Interviewer: Which surface of the target does this binder cover?

Designer: The target is a lysozyme-like protein from Thoracicalcarea, possibly a single domain of it. The binder lays a helix and a strand across a largely hydrophobic helical patch and the loops beside it. Every structure and outcome here is a computed prediction, with no binding measured.

Interviewer: The target sequence is MLKMLLPLMTVLLLWQRAASMEELCRECLCANSGGRIGDVASCVMPVSTDCLDGVYCGPYGMTIQYWMDAGQPGDNFFDCMGDWSCANKTLDNYVNKYCQTMFVGHSAPCSCEEQVRLHHCGPYSIHAAFCNTFYDNYFEPCIRSA

The starting minibinder is QITQEEVEELKKKGLIENDYPLPDEESAKKVVEIFKDHREKKGYIVYYNIVKVGDKYEARIYRLKKE

Folding the sequences together gives this model.
């Protein structure tokens, strides 16, 4: 009985860590999007309806072009960016669209780093210098400090 | 529509411009509609131009506080 419980407890703990890693990934992406710099505390809804520079809106700093490319979840861009569920759906749609061999070198699923690079940098720029700078200097420190 | 001369004059009064490159004219018109509706509800006067730039379209959207 104890020998069977240890493998099961290990699997459950790994599943909880994986869910926590995805949750942390999204938290850190928000904390470093839309003009935020390591600012987890500001990642609450509702977010401002005035976007950074009129362009980067919602918890993940999404543009209207991004939202359109993601299939326009919801019916209104601004309502969507003010709603966690819709903003997350938009992010999911975008990264799932581009998480494929042509862009990341393999088929789904994509890692947190790959999702972040697709989101912040675009599918054609995930290895660009500015993308490495964002990931290494802003995003990765957030993951490490949690 | 708004001319560039009108834009320059209104910028002296606090006009704010944002430009959105889009792949086609239909997308540019939709972006204008979405932003115009949102900004007008927030008390802005909205102007716009849709300009073809090469094979793409640019939605140039301007806003000015009514106050």
């Amino acid at each position: 009985m104890l020998k069977m419980l240890l493998p099961l407890m290990t699997v459950l703990l790994l599943w909880q860590r994986a869910a926590s890693m995805e949750e942390l990934c999204r938290e850190c992406l928000c904390a470093n999007s839309g003009g935020r710099i390591g600012d987890v505390a500001s990642c609450v809804m509702p977010v401002s309806t005035d976007c950074l520079d009129g362009v980067y809106c919602g918890p993940y700093g999404m543009t209207i072009q991004y939202w359109m490319d993601a299939g326009q979840p919801g019916d209104n861009f601004f309502d969507c960016m003010g709603d966690w569920s819709c903003a997350n759906k938009t992010l999911d749609n975008y990264v799932n669209k581009y998480c494929q061999t042509m862009f990341v070198g393999h088929s789904a699923p994509c890692s947190c780093e790959e999702q972040v690079r697709l989101h912040h940098c675009g599918p054609y720029s995930i290895h660009a210098a500015f993308c490495n700078t964002f990931y290494d200097n802003y995003f990765e420190p957030c993951i490490r400090s949690a | 529509q708004i001319t560039q001369e009108e834009v320059e004059e209104l910028k002296k009064k606090g006009l704010i411009e944002n430009d959105y490159p889009l792949p086609d004219e239909e997308s540019a018109k939709k972006v204008v509609e979405i932003f115009k509706d949102h900004r007008e509800k927030k008390g802005y006067i909205v102007y716009y131009n849709i300009v073809k730039v090469g094979d793409k379209y640019e939605a140039r959207i301007y806003r000015l506080k009514k106050e």

How do they meet?

Designer: The binder's helix rests on the target's I64, W67 and F78, with polar links to T49, D50 and Q72. Its strand reaches the target's Q65 and the loop backbone at D53 and G54. Each mutant is compared with the incumbent, the best design so far.

Interviewer: Take F to A at position 35, in the binder's helix, where the ring lies against the target's I64 and F78. Does the binder become less sticky?

Designer: Yes, far less in the prediction, and no reliable pose emerges. Alanine probably leaves a hollow where the ring bridged two hydrophobic side chains. The starting design stays.

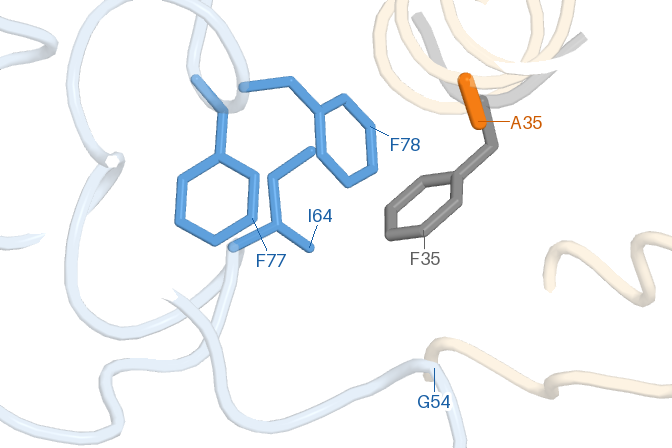
F to A at position 35 near the target's I64 and F78, with the old side chain gray, the new one orange and target residues blue. Only one of the repeated predictions is pictured each time, with dashes for its possible hydrogen bonds; a bond that most other predictions lack is treated as absent in the text.

Interviewer: The binder's R39, on the same helix, forms a salt bridge with the target's D50. Is the design improved by R to Y at position 39?

Designer: It appears so, and this mutant becomes the incumbent. Tyrosine gives up the salt bridge and leans on the target's F78. Covering that ring may be worth more than a charge pair that competes with water.

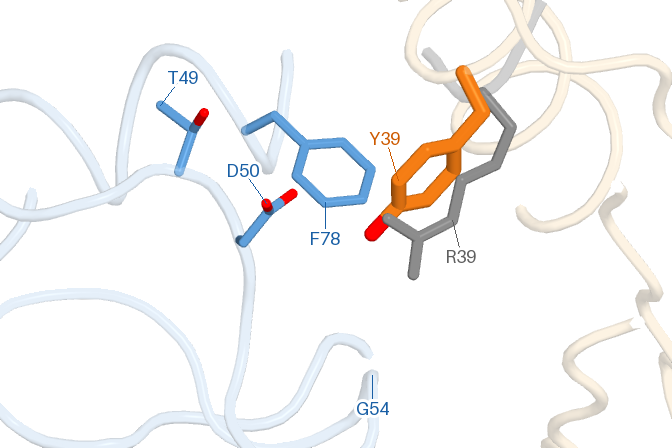
R to Y at position 39, with the target's D50 and F78.

Interviewer: On the binder's strand, L22 only grazes the target's Q65 and M68. After L to H at position 22, how well does it bind?

Designer: Probably less well, so leucine stays. Histidine sits against M68, and the binder's Y39 picks up the target's G54. But the binder's Y20 loses its hydrogen bond to G54, and its I34 loses the target's W67. The more polar ring may nudge the whole interface.

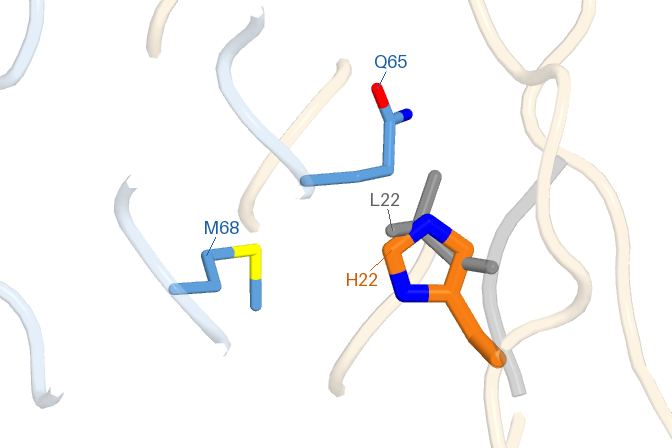
L to H at position 22, with the target's Q65 and M68.

Interviewer: What about V to F at position 31, where the binder's helix meets the target's I64? Does stickiness drop?

Designer: Yes, predicted binding falls sharply, with no dependable placement of the binder. There is probably too little room for a ring between the helix and I64. The swap is dropped.

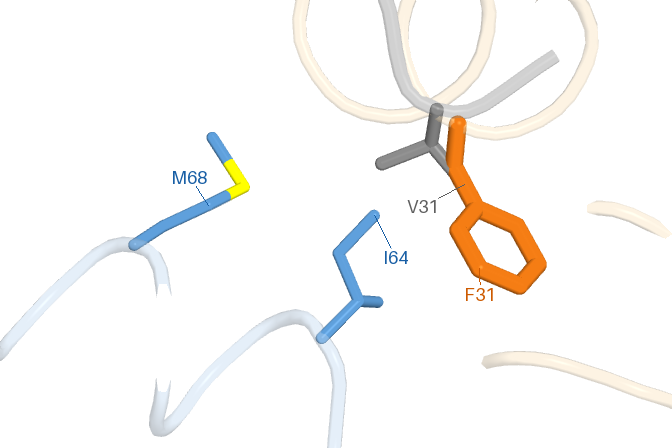
V to F at position 31, with the target's I64 and M68.

Interviewer: Y20, on the binder's strand, hydrogen-bonds to the target's G54 backbone and touches I64 and Q65. Does Y to F at position 20 improve the design?

Designer: The prediction says it does, and the swap is kept. Phenylalanine loses the hydrogen bond but adds the target's V55 to its neighbours. The binder's N18 and F35 also reach V55, and its P21 backbone bonds to Q65. Without the hydroxyl, the ring seems to settle better among nonpolar groups.

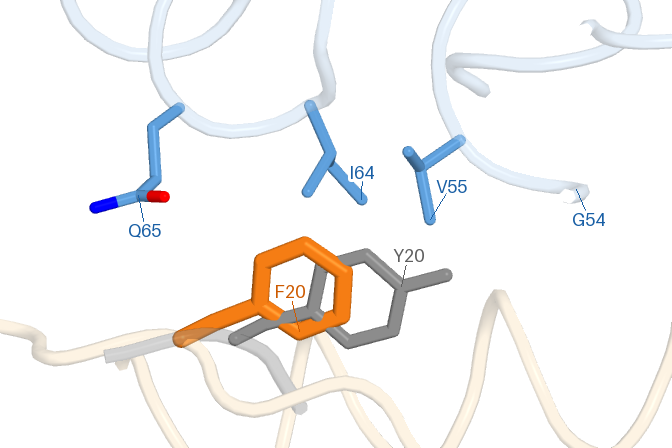
Y to F at position 20, with the target's G54, V55, I64 and Q65.

Interviewer: The binder's V31 rests on the target's I64. How does binding fare after V to A at position 31?

Designer: Probably better than before, making this the incumbent. Alanine still touches I64, while the binder's L22 now presses on the target's Q65 and its K30 on M68. A small side chain likely lets the helix come closer, which fits phenylalanine's poor showing here.

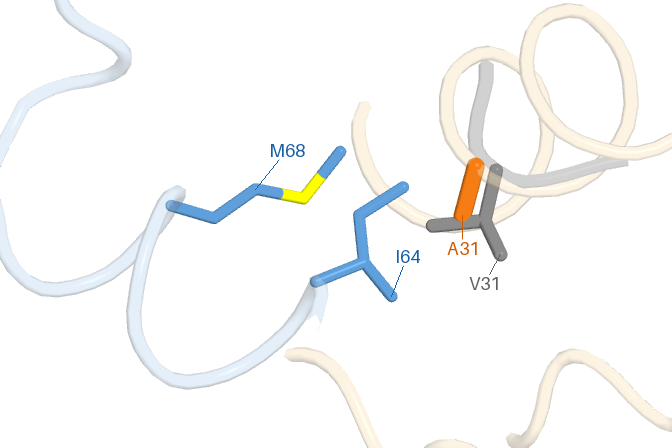
V to A at position 31, with the target's I64 and M68.

Interviewer: The binder's F35 now contacts the target's V55, I64 and F78. With F to Y at position 35, is it less sticky?

Designer: No, it is predicted to be stickier, and tyrosine is carried forward. It keeps I64 and F78, trades V55 for F77, and hydrogen-bonds to the target's G54 backbone. The binder's Y39 lets go of G54, and its N18 replaces its R63 in bonding to the target's D53 backbone. The likely advantage is a ring that fills the space and also offers a hydroxyl to the loop.

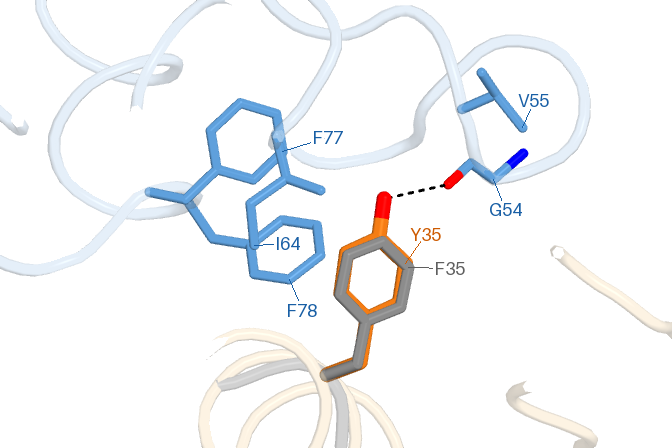
F to Y at position 35, with the target's G54, I64, F77 and F78.

Interviewer: Is the binder improved by H to Y at position 38, where its helix lies against the target's F78?

Designer: It appears not; predicted binding hardly moves, and histidine stays. Tyrosine makes the same contact, so either ring seems adequate.

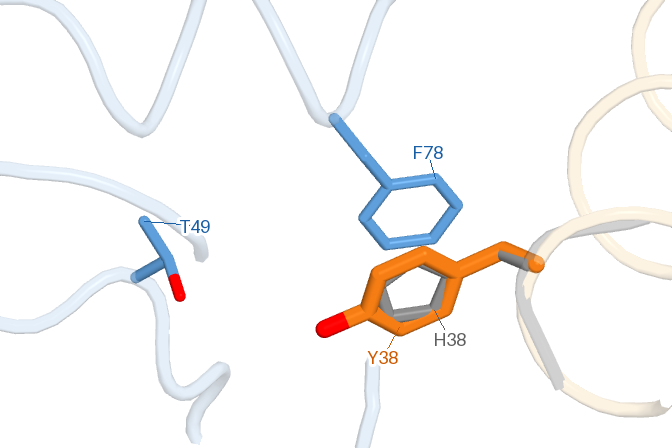
H to Y at position 38, with the target's T49 and F78.

Interviewer: The binder's L22 now sits against the target's Q65 and M68. How well does it bind after L to K at position 22?

Designer: Probably far less well, and no trustworthy pose is found. Lysine may bring a charge into a partly buried spot with nothing to balance it. The incumbent holds.

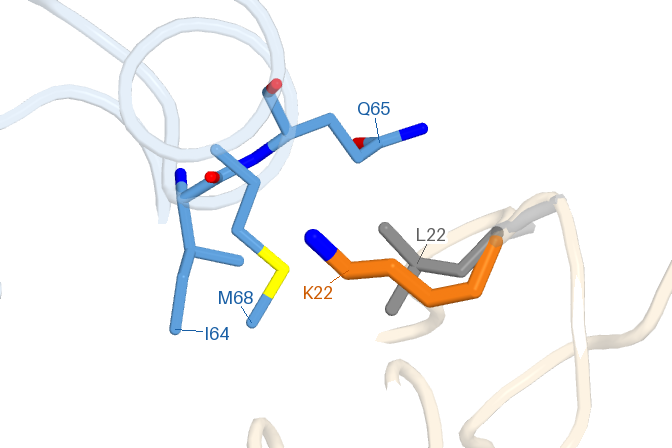
L to K at position 22, laid onto the earlier design's pose, with the target's Q65 and M68.

Interviewer: K30, in the binder's helix, touches the target's M68 and Q72 and hydrogen-bonds to the latter. Does K to L at position 30 cost stickiness?

Designer: No, it is modelled as about equally sticky, so lysine remains. Leucine keeps M68 and loses Q72, suggesting that this hydrogen bond is dispensable or that nonpolar contact makes up for it.

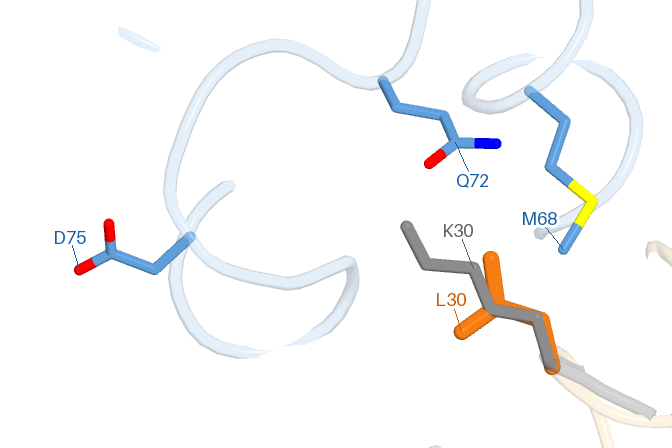
K to L at position 30, with the target's M68 and Q72.

Interviewer: The binder's F20 lies on the target's V55, I64 and Q65. Does F to Y at position 20, restoring the original residue, improve the present design?

Designer: It appears not; predicted binding worsens greatly, and phenylalanine stays. Tyrosine keeps Q65 but leaves V55 and I64, hydrogen-bonding to the target's D69 and Y94. The binder's Y35 loses the target's I64 and F77, while its Y39 regains G54. The hydroxyl seems to draw the binder into another pose, where new hydrogen bonds fail to repay the lost packing.

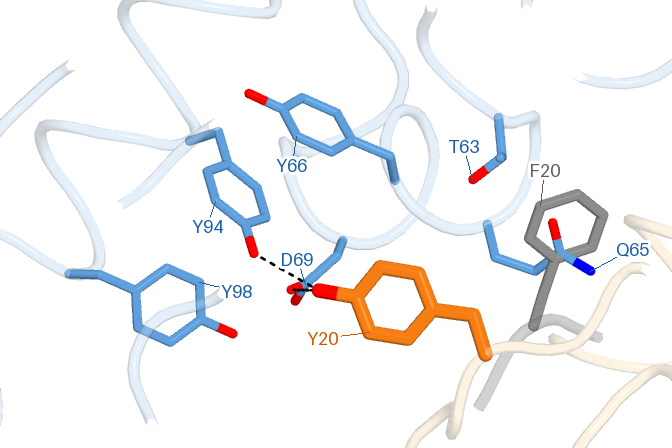
F to Y at position 20, with the old binder laid onto the new pose, near the target's Q65, D69 and Y94.

Interviewer: S27, in the binder's helix, just brushes the target's M68. How is binding after S to N at position 27?

Designer: Probably about as good as before, so serine stays. Asparagine makes fuller contact with M68, but a polar amide may gain little from methionine.

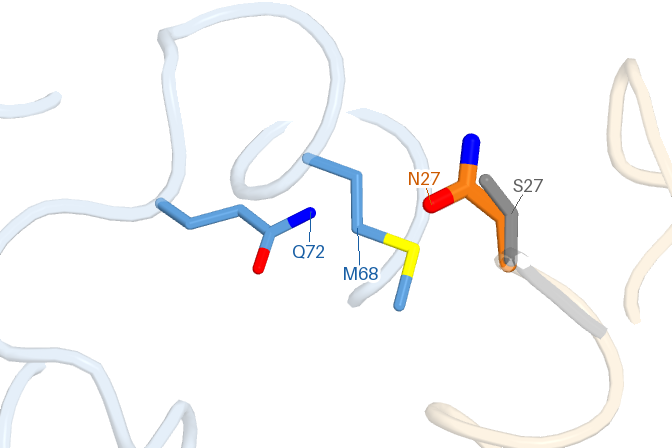
S to N at position 27, with the target's M68 and Q72.

Interviewer: P21, on the binder's strand, makes only glancing contact with the target's Q65. Is the mutant with P to L at position 21 less sticky?

Designer: No, the prediction is much the same, and proline is retained. Leucine also just skims Q65, so its extra bulk seems to go unused.

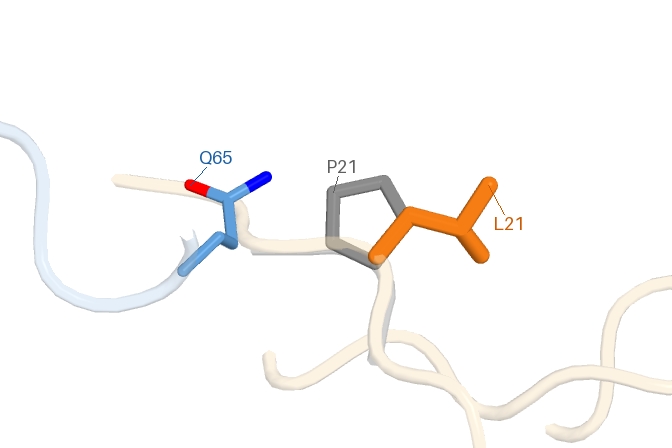
P to L at position 21, with the target's Q65.

Interviewer: Consider L to A at position 22, the binder's leucine against the target's Q65 and M68. Is that an improvement?

Designer: Apparently not; computed binding worsens, and the incumbent stands. Alanine has no lasting contact with the target. Taken with histidine and lysine, this suggests the position needs both reach and nonpolar character.

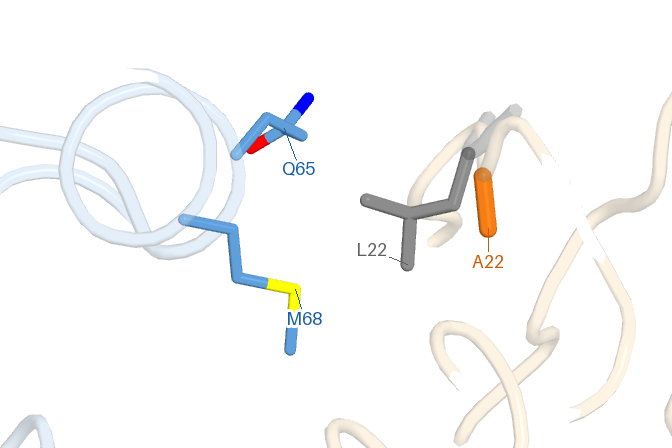
L to A at position 22, with the target's Q65 and M68.

Interviewer: I34, in the binder's helix, nestles against the target's I64, W67 and F78. After I to L at position 34, how well does it bind?

Designer: Probably about as well, so isoleucine stays. Leucine keeps those partners and adds the target's N76, while the binder's Y35 loses the target's F77. The site seems to accept either branching pattern.

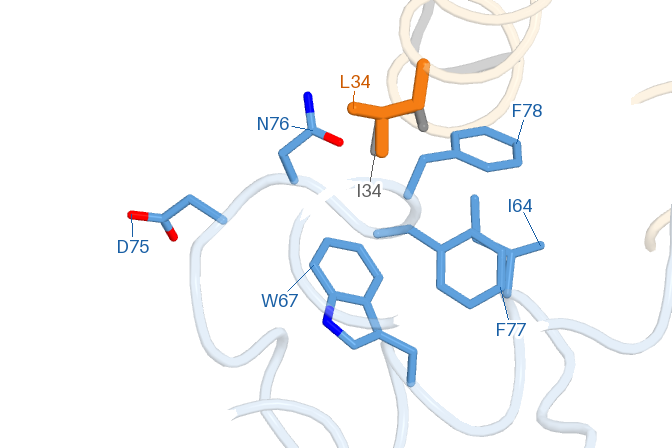
I to L at position 34, with the target's I64, W67, N76 and F78.

Interviewer: And I to K at position 34, facing those same target residues, I64, W67 and F78? Does the binder lose stickiness?

Designer: Yes, a great deal by prediction, and no convincing pose forms. Burying a charge among these hydrophobic side chains is probably too costly. The swap is discarded.

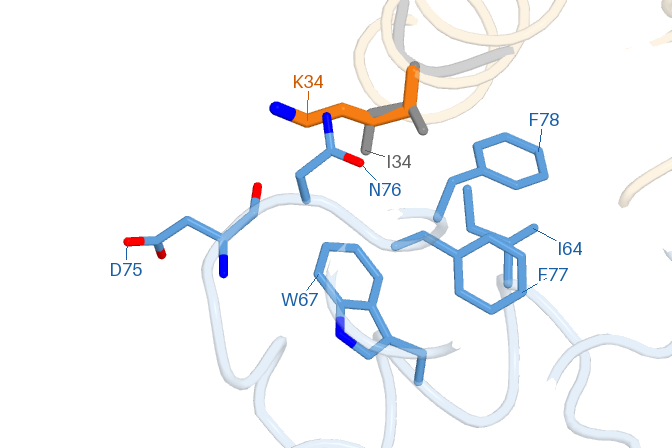
I to K at position 34, laid onto the earlier design's pose, with the target's I64, W67 and F78.

Interviewer: The binder's H38 touches the target's F78. Does H to W at position 38 help?

Designer: It seems not; modelled binding is essentially unchanged, and histidine remains. Tryptophan rests on F78 too. As with tyrosine, a larger ring finds no further partner.

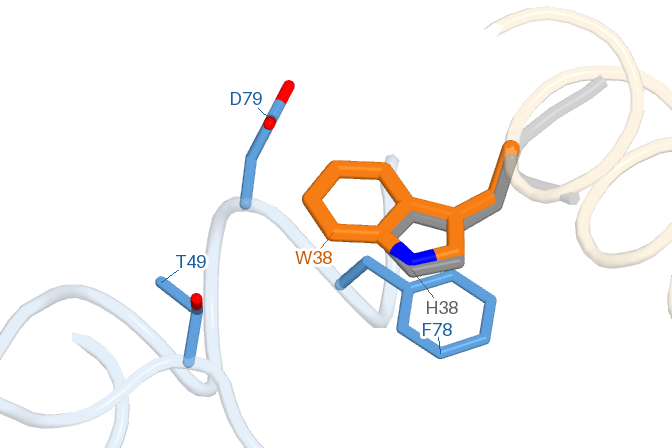
H to W at position 38, with the target's F78 and D79.

Interviewer: How well does the binder do after P to T at position 21, where proline skims the target's Q65?

Designer: Probably about as well as before, and the incumbent is unchanged. Threonine scarcely reaches Q65 either, so this side chain seems to matter little.

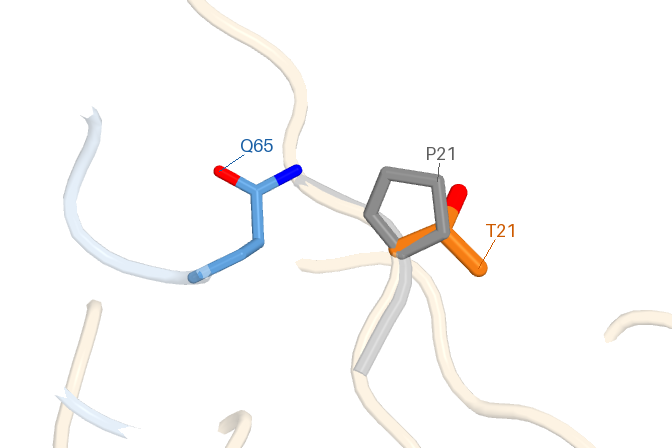
P to T at position 21, with the target's Q65.

Interviewer: Which design comes out best overall?

Designer: The one combining R to Y at position 39, Y to F at position 20, V to A at position 31 and F to Y at position 35. It is predicted to bind far better than the start, with a confidently modelled interface.

Its sequence is QITQEEVEELKKKGLIENDFPLPDEESAKKAVEIYKDHYEKKGYIVYYNIVKVGDKYEARIYRLKKE

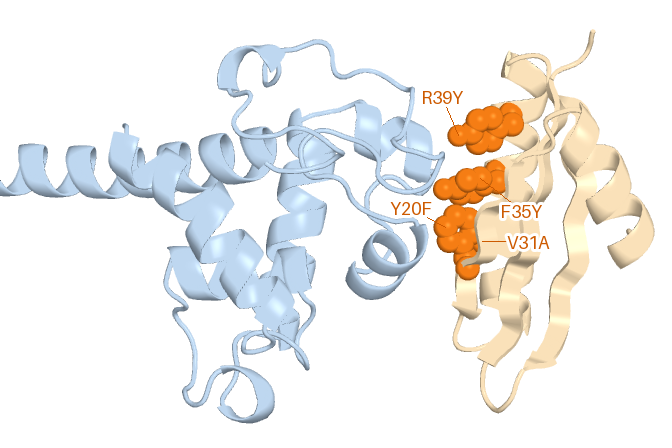
The whole final complex, with the target pale blue, the binder pale orange and side chains that differ from the start as orange spheres.

Interviewer: So what does this target want from a binder?

Designer: The predictions favor close hydrophobic cover of the target's I64, W67, M68 and F78. On the binder's helix, that means isoleucine or leucine at 34, a small residue at 31, and a ring at 35, preferably tyrosine bonded to the target's G54 backbone. On its strand, they favor phenylalanine at 20, against the target's V55, I64 and Q65, and leucine at 22, against Q65 and M68.

Around that core, the binder's N18 bonds to the target's D53 backbone and its K42 pairs with D50, though neither is tested by a swap. Tyrosine is preferred to arginine at binder position 39, although it is not among the main final contacts. Binder positions 21, 27, 30 and 38 tolerate the alternatives tried.

In the binder, the predictions argue against lysine at 22 or 34, histidine at 22, alanine at 22 or 35, a bulky ring at 31, and a hydroxyl on the ring at 20.